This site on a Coccoidea DNA/RNA-binding protein with an Alba-like domain poses a mixed chemical problem. Hydrophobic side chains on its helices and strands lie among lysines, arginines and a glutamate, so a binder must cover greasy surface without stranding charges away from water.

Target sequence: MNNYTKGRCEEEVWQKKNLPIPNLPDDFTWMQVSGGSKIRNLLEAAWKEFNENPSIVWSASGLGLNKAITCAEMTKRKFGNLKQETVVCYREIKEYWDPKIEKLDQLVVIREVPAIHIYLSRE

Starting antibody Fv: VH: QVQLVQSGAEVKKPGASVKVSCKASGYIFILFSIGWFRQAPGQGLEWIGDILPIINKTNYNEIFKGKATMTADTSTNTAYMELSSLRSEDTAVYYCSRIFGYLPSDYWGQGTLVTVSS VL: DIQMTQRPDSLSASVGDRVTMSCKSSQSLYSDDIGNDLVTWYQQKPGQPPKLLIYWASIRESGVPDRFSGSGSGTDFTFTISSLQPEDIATYYCQNALVRPPTFGQGTKVEIK

Predicted structure:
Amino acid sequence: MNNYTKGRCEEEVWQKKNLPIPNLPDDFTWMQVSGGSKIRNLLEAAWKEFNENPSIVWSASGLGLNKAITCAEMTKRKFGNLKQETVVCYREIKEYWDPKIEKLDQLVVIREVPAIHIYLSRE
Amino acid sequence: QVQLVQSGAEVKKPGASVKVSCKASGYIFILFSIGWFRQAPGQGLEWIGDILPIINKTNYNEIFKGKATMTADTSTNTAYMELSSLRSEDTAVYYCSRIFGYLPSDYWGQGTLVTVSS
Amino acid sequence: DIQMTQRPDSLSASVGDRVTMSCKSSQSLYSDDIGNDLVTWYQQKPGQPPKLLIYWASIRESGVPDRFSGSGSGTDFTFTISSLQPEDIATYYCQNALVRPPTFGQGTKVEIK
């Protein structure tokens, strides 16, 4: 819109208890991956935790998708013989557009972006 | 186990088109890019392009823009690469491969020989 | 485009020899995100697709024998077969895995004397 500039974006907030993967255990490591995350740091943190609790979920949307998939595949290679449950879904994004003209109201555009939750476990 | 199975060899005349298929199994198809490569007889490998099915995003090598068209059918887990206006120089083995910029593992299809002769 | 230059173009060695080949890129292949250089090494035998041996410069793919290794950083990379076996007769390719186009070297053909 020519009379608007893009303002803030709000991503749907995921809750650990409400992840759309069936039969998750009560206790698992939850890794939320963004486009700005560094894969080397994510893997270091996750693999340290996986040694103590071999149940992990990698969650991402949009720009984080590639990184989460990479982290999950590297985790499977690191530990071997893991079970995997994957859910592909969408994440709601609210985009706020601010008017350039003083008397116009803010617009909210609702978009959906691809999202993934990858559960890996030993057993 | 991950498998990529390509369509069979093709013999074409100059000016025709060919559509090569690559059927994927053993993984979640829409989450990984499928790359297309060719190798002319006695030559090295050349990247044609890749497609990420979840968002239907294509990237083409500049030299194949307008010549190659990549698509993916998520209902059959099959990627396609079509070459138009074939010339004898397009004679090569064409490969599909599962690639993703950060992922270390590449699985390859068995290759599809396309022969273009007058 | 990143150019990948392999040396030598071909080599001939005896079974049991240590074989080394190089790959030089026109630009750094280091990824700060991954923390590695994104160089891939493939083996290709006649009539077969390429087989992934080494990724991220030095990580061996699952099922690849220990005699295959990769090293190097920045723009200079080395692939080594510590003890050449008859089944290692093939052409070996390095590949830029950092940016599109993911360019390949011209290959190094390995033969047994």

All structures and outcomes here are computed predictions, not laboratory measurements. Binder residues carry H: or L: for the heavy or light chain, each numbered sequentially, and target residues have no prefix. Each variant is built on the working design, the best so far.

## Variant 1: CDR-H3 and the light framework

According to the prediction, H:Leu103Arg + H:Ser105Asn + L:Tyr55Arg makes the binder far worse at holding the target. Originally, L:Tyr55 rests against Met74, H:Leu103 grazes Thr70 and Glu73, and H:Ser105 has no stable partner. The variant cannot be placed reliably, so repulsion between the new arginines and nearby Arg77 is only a possible cause.

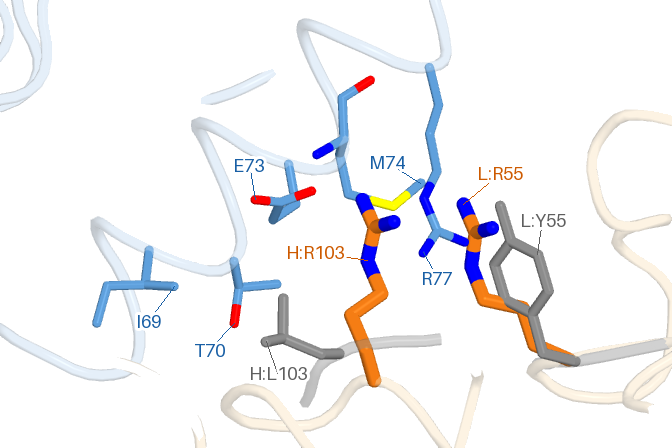
H:Leu103Arg and L:Tyr55Arg are overlaid on the earlier pose near Glu73, Met74 and Arg77, with old side chains gray, new ones orange and target residues blue. Each close-up shows one of several predicted models, with close polar atoms joined by dashes; a bond that most other predictions lack is treated as absent in the text.

## Variant 2: CDR-H2 and CDR-L2

In the H:Leu52Ser + H:Ile55Phe + L:Ile59Lys variant, predicted recognition of the target improves. Where H:Ile55 lay against Pro114, the larger phenylalanine reaches Gly62 and Leu65, and elsewhere L:Tyr55 gains contact with Arg77. Neither of the other edited positions steadily touches the target, making the ring a plausible but unproven contributor. All three edits enter the working design.

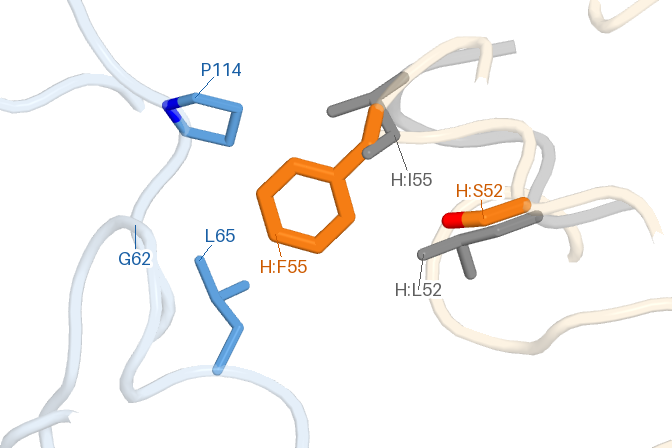
H:Ile55Phe and H:Leu52Ser are shown with Gly62, Leu65 and Pro114.

## Variant 3: CDR-H3 and CDR-L2

As a result of H:Gly101Asn + H:Leu103Glu + L:Trp56Phe, predicted affinity decreases. The glutamate forms a salt bridge with Arg77 but gives up leucine's packing against Glu73 and Met74. L:Phe56 still meets Met74 and H:Asn101 only brushes Thr70, while L:Tyr55 loses Met74 and Arg77. The lost packing may outweigh the new charge pair.

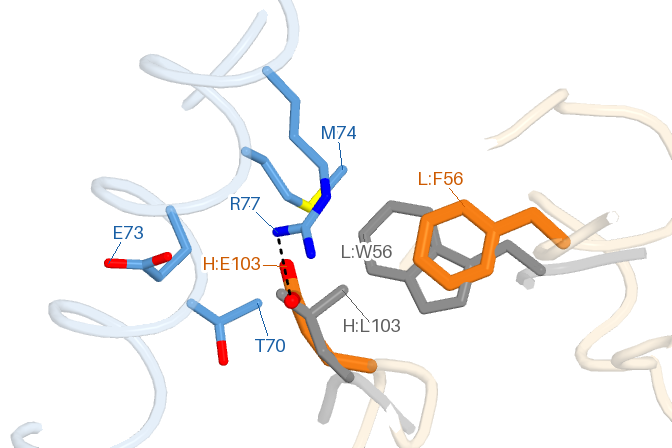
H:Leu103Glu and L:Trp56Phe are shown with Thr70, Glu73, Met74 and Arg77.

## Variant 4: A glycine in CDR-L1

Taken on its own, L:Gly35His appears to disfavor binding in the model. Histidine leans on Arg40, which glycine scarcely reached, so the contacts do not explain the decline. The loop may need glycine's backbone freedom.

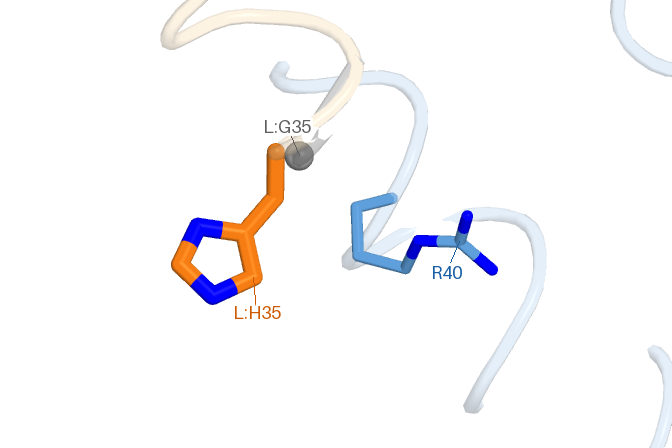
L:Gly35His is shown beside Arg40.

## Variant 5: Position 55 of each chain

If H:Phe55Tyr + L:Ile34Val + L:Tyr55Lys is engineered into this binder, the target is expected to find it a looser partner. H:Tyr55 keeps Leu65 and adds hydrogen bonds to the backbone of Gly62 and Asn66. However, L:Lys55 puts a positive charge beside Arg77, the shorter L:Val34 largely releases Ile39, and L:Asp33 loses its side-chain hydrogen bond to that residue's backbone. These costs probably exceed any gain.

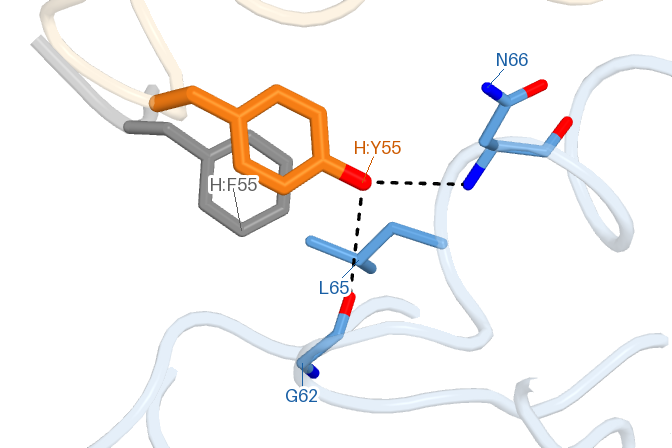
H:Phe55Tyr is shown with Gly62, Leu65 and Asn66.

## Variant 6: The CDR-L1 aspartates

Were the binder to take on H:Leu103Glu + L:Asp32Ser + L:Asp33Trp, the predicted result would be a large loss of binding. In the working design, L:Asp32 pairs with Lys38 and Arg40, L:Asp33 pairs with Lys67, and H:Leu103 covers Thr70, Glu73 and Met74. No dependable pose emerges for the variant, but removing the acids facing this basic patch is a likely contributor.

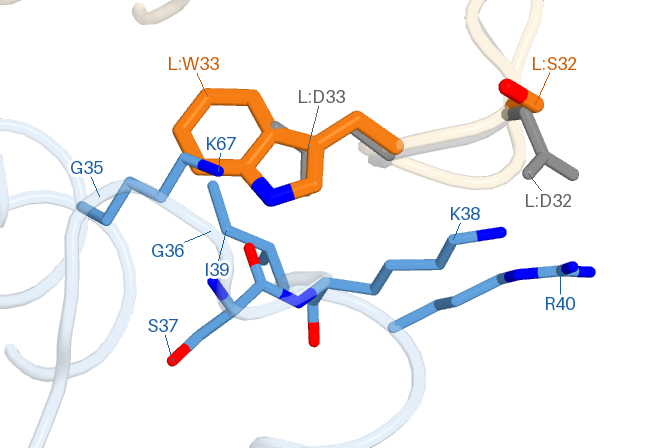
L:Asp33Trp and L:Asp32Ser are overlaid on the earlier pose near Lys38, Ile39, Arg40 and Lys67.

## Variant 7: A ring in CDR-H3

According to the prediction, H:Leu103Tyr makes the binder better at holding the target. Leucine lay against Thr70, Glu73 and Met74, yet tyrosine makes no lasting contact. Instead, H:Arg98 gains a salt bridge with Glu73 and H:Phe100 settles against Arg77, although H:Asp106 also approaches the like-charged Glu73. The benefit seems indirect, perhaps through a rearranged loop. This edit is carried forward.

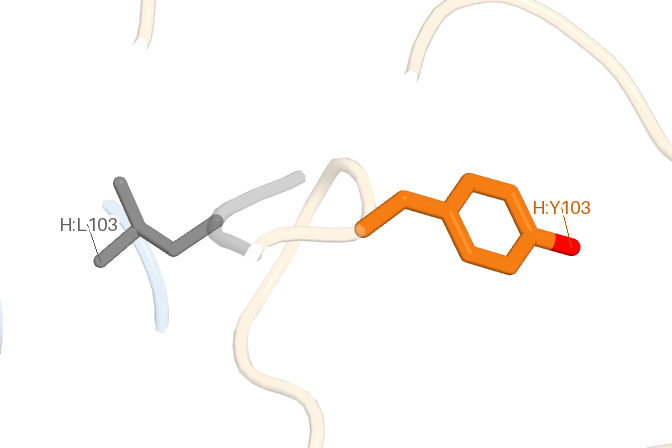
H:Leu103Tyr is shown with the old binder overlaid on the new pose and no target residue close enough to draw.

## Variant 8: Hydrophobic exchanges

In the H:Phe32Met + H:Ile54Leu + L:Ile34Leu variant, modelled recognition is poorer than in the working design. In CDR-H1, methionine keeps the ring's contact with Glu73 but loses Ile69. H:Leu54 only skims Leu65, whereas isoleucine fitted against Leu65 and Pro114, and L:Leu34 retains Ile39. Despite new CDR-H3 contacts, the result suggests that shape matters alongside hydrophobicity.

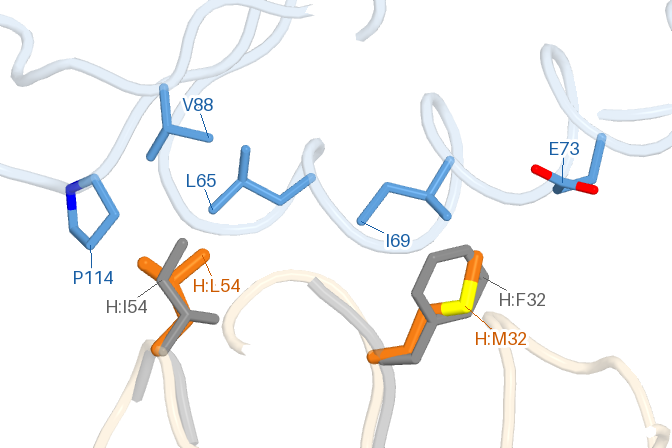
H:Phe32Met and H:Ile54Leu are shown with Leu65, Ile69, Glu73, Val88 and Pro114.

## Variant 9: Serines for aspartates

As a result of H:Ile28Tyr + H:Asp106Ser + L:Asp32Ser, computed affinity decreases sharply. H:Tyr28 preserves the contact with Thr86. H:Ser106 replaces a salt bridge to Arg77 with a hydrogen bond, and L:Ser32 trades the bridges to Lys38 and Arg40 for a hydrogen bond to Lys38. Neutral hydroxyls seem poor substitutes for carboxylates beside these positive charges.

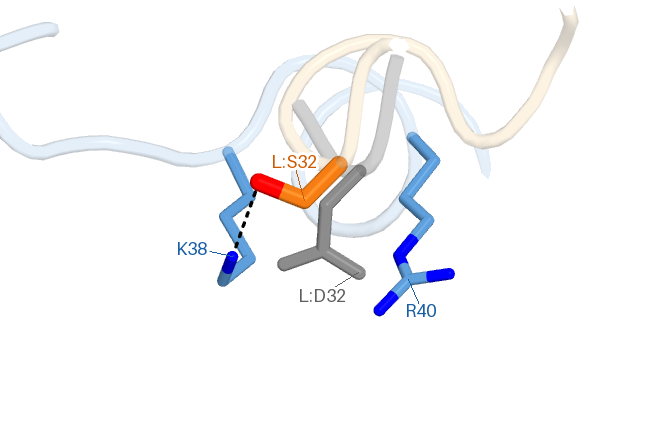
L:Asp32Ser is shown with Lys38 and Arg40.

## Variant 10: CDR-H1, CDR-H3 and CDR-L3

Taken together, H:Ile30Arg + H:Pro104Thr + L:Val99Ser appears to favor binding in the model. Arginine, whose long side chain is partly hydrocarbon, lies against Val88, which isoleucine only grazed. L:Asp33 also gains packing against Ile39. The other edited positions have no consistent target contact before or after, and the cause remains unresolved. All three edits are kept.

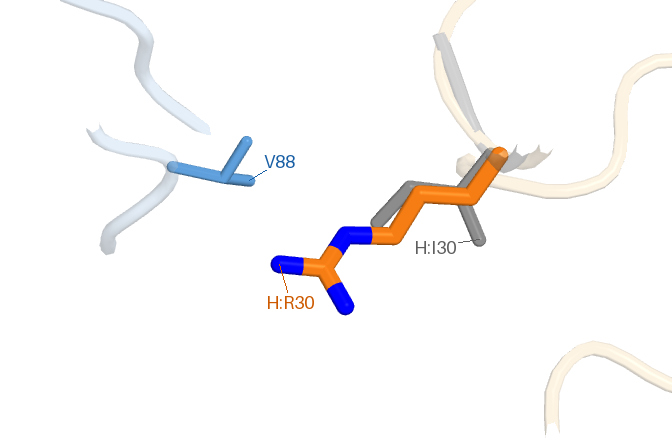
H:Ile30Arg is shown beside Val88.

## Variant 11: Methionine in CDR-H2

If H:Ile54Met is engineered into this binder, the target is expected to find it an essentially unchanged partner. Packing against Pro114 gives way to glancing contacts with Leu65, Val88 and Pro114, while the H:Gly101 backbone gains a hydrogen bond to Asn66. These changes may cancel, and the working design keeps isoleucine.

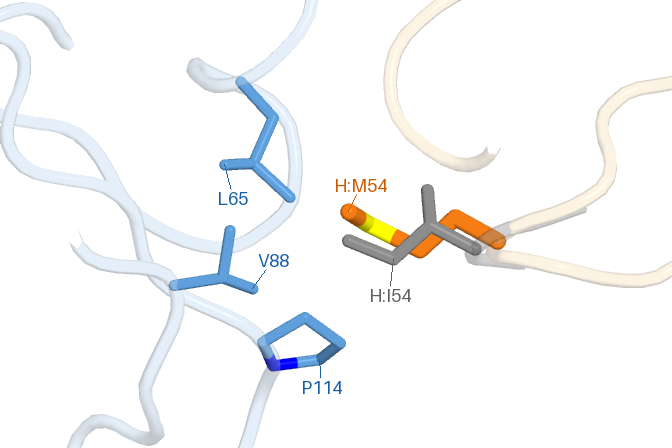
H:Ile54Met is shown with Leu65, Val88 and Pro114.

## Variant 12: Bulk in the light chain

Were the binder to take on L:Asp33Ile + L:Ile34Trp + L:Ser62Tyr, predicted binding would fall steeply. Tryptophan extends the packing from Ile39 to Lys67 and Thr70, while L:Tyr62 finds no stable partner. However, L:Ile33 cannot form aspartate's salt bridge to Lys67 or its side-chain hydrogen bond to the Ile39 backbone, and L:Asp32 loses Arg40. Extra hydrophobic contact apparently cannot replace this polar network.

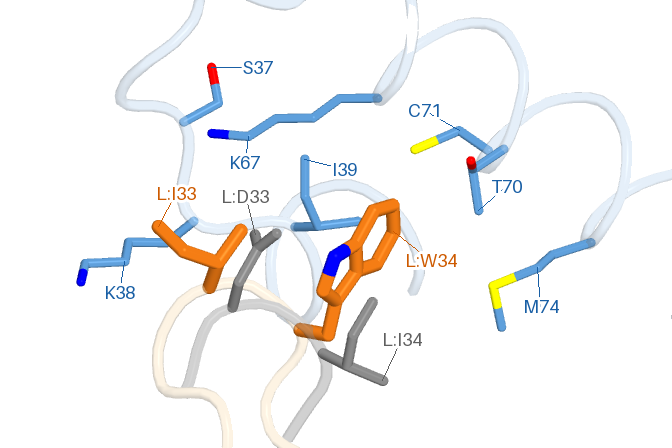
L:Asp33Ile and L:Ile34Trp are shown with Lys38, Ile39, Lys67 and Thr70.

## Variant 13: Revisiting heavy position 30

According to the prediction, H:Arg30Ile leaves the binder about as good at holding the target. Both side chains rest on Val88, although H:Leu31 loses that contact in the variant. This reversal suggests that arginine was not essential to the gain in variant 10. The working design retains H:Arg30.

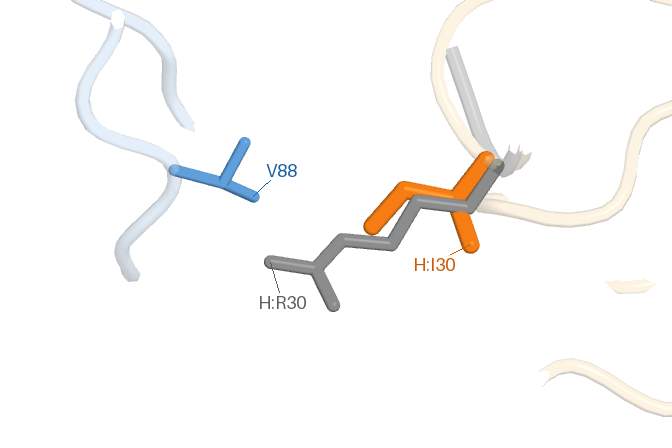
H:Arg30Ile is shown beside Val88.

## Variant 14: Charges in CDR-H1 and CDR-L2

In the H:Phe32Asp + L:Ile34Val + L:Ser62Lys variant, predicted recognition is far poorer. With no trustworthy pose, only the old contacts offer clues. Aspartate replaces a ring beside hydrophobic Ile69 and acidic Glu73, lysine replaces a serine near Arg77, and valine shortens the side chain on Ile39. Repulsion and lost packing could both contribute.

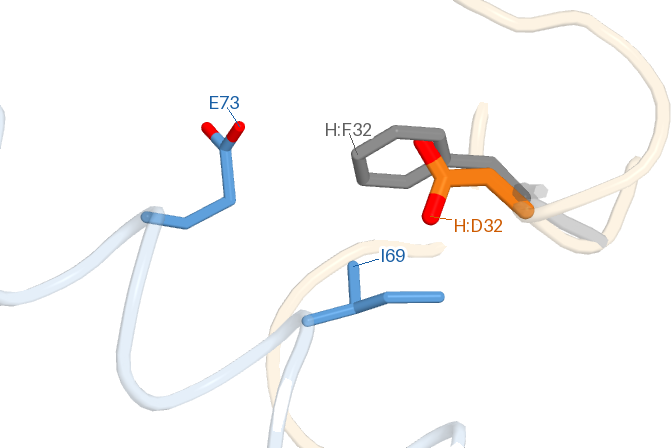
H:Phe32Asp is overlaid on the earlier pose near Ile69 and Glu73.

## Variant 15: Neutral polar side chains

As a result of H:Ile28Gln + H:Arg98Asn + L:Trp56Ser, modelled affinity drops greatly. Beforehand, H:Ile28 covers Thr86, H:Arg98 pairs with Glu73, and L:Trp56 lies across Thr70 and Met74. The replacements probably weaken these interactions, but the variant's placement is too uncertain to show how.

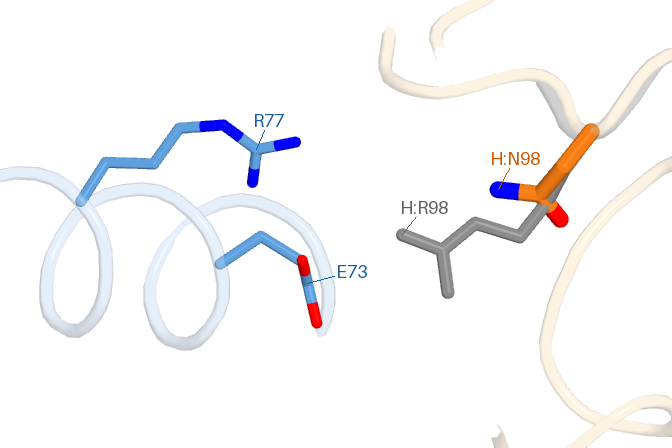
H:Arg98Asn is overlaid on the earlier pose near Glu73 and Arg77.

## The resulting design

The best design is variant 10, predicted to bind far better than the start. It carries H:Ile30Arg + H:Leu52Ser + H:Ile55Phe + H:Leu103Tyr + H:Pro104Thr + L:Ile59Lys + L:Val99Ser.

Final sequence: VH: QVQLVQSGAEVKKPGASVKVSCKASGYIFRLFSIGWFRQAPGQGLEWIGDISPIFNKTNYNEIFKGKATMTADTSTNTAYMELSSLRSEDTAVYYCSRIFGYYTSDYWGQGTLVTVSS VL: DIQMTQRPDSLSASVGDRVTMSCKSSQSLYSDDIGNDLVTWYQQKPGQPPKLLIYWASKRESGVPDRFSGSGSGTDFTFTISSLQPEDIATYYCQNALSRPPTFGQGTKVEIK

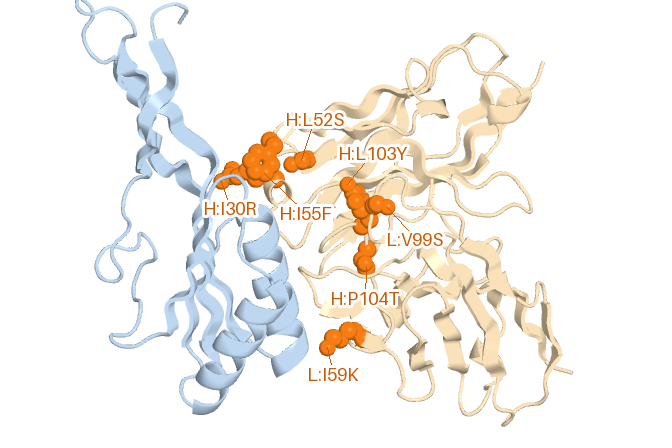
The final complex shows the target in pale blue and the binder in pale orange, with side chains that differ from the start as orange spheres.

## What this target wants

The predictions favor acids facing the target's basic residues: L:Asp32 and L:Asp33 at Lys38, Arg40 and Lys67, and H:Asp106 at Arg77, alongside the untested L:Glu61. H:Arg98 supplies the opposite charge for Glu73.

They also favor well-fitted hydrophobic side chains: H:Phe32 on Ile69, H:Ile54 and H:Phe55 around Leu65 and Pro114, L:Ile34 on Ile39, and the rings of H:Phe100, L:Tyr55 and L:Trp56 around Met74. H:Tyr103 seems to help indirectly, while heavy position 30 accepts arginine or isoleucine and heavy position 54 tolerates methionine.

The predictions argue against removing the CDR-L1 acids, adding positive charge near Arg77, replacing contact rings with small or charged residues, and putting histidine in place of L:Gly35. Apart from that last edit, these warnings come from combined changes, so each position's share remains an inference.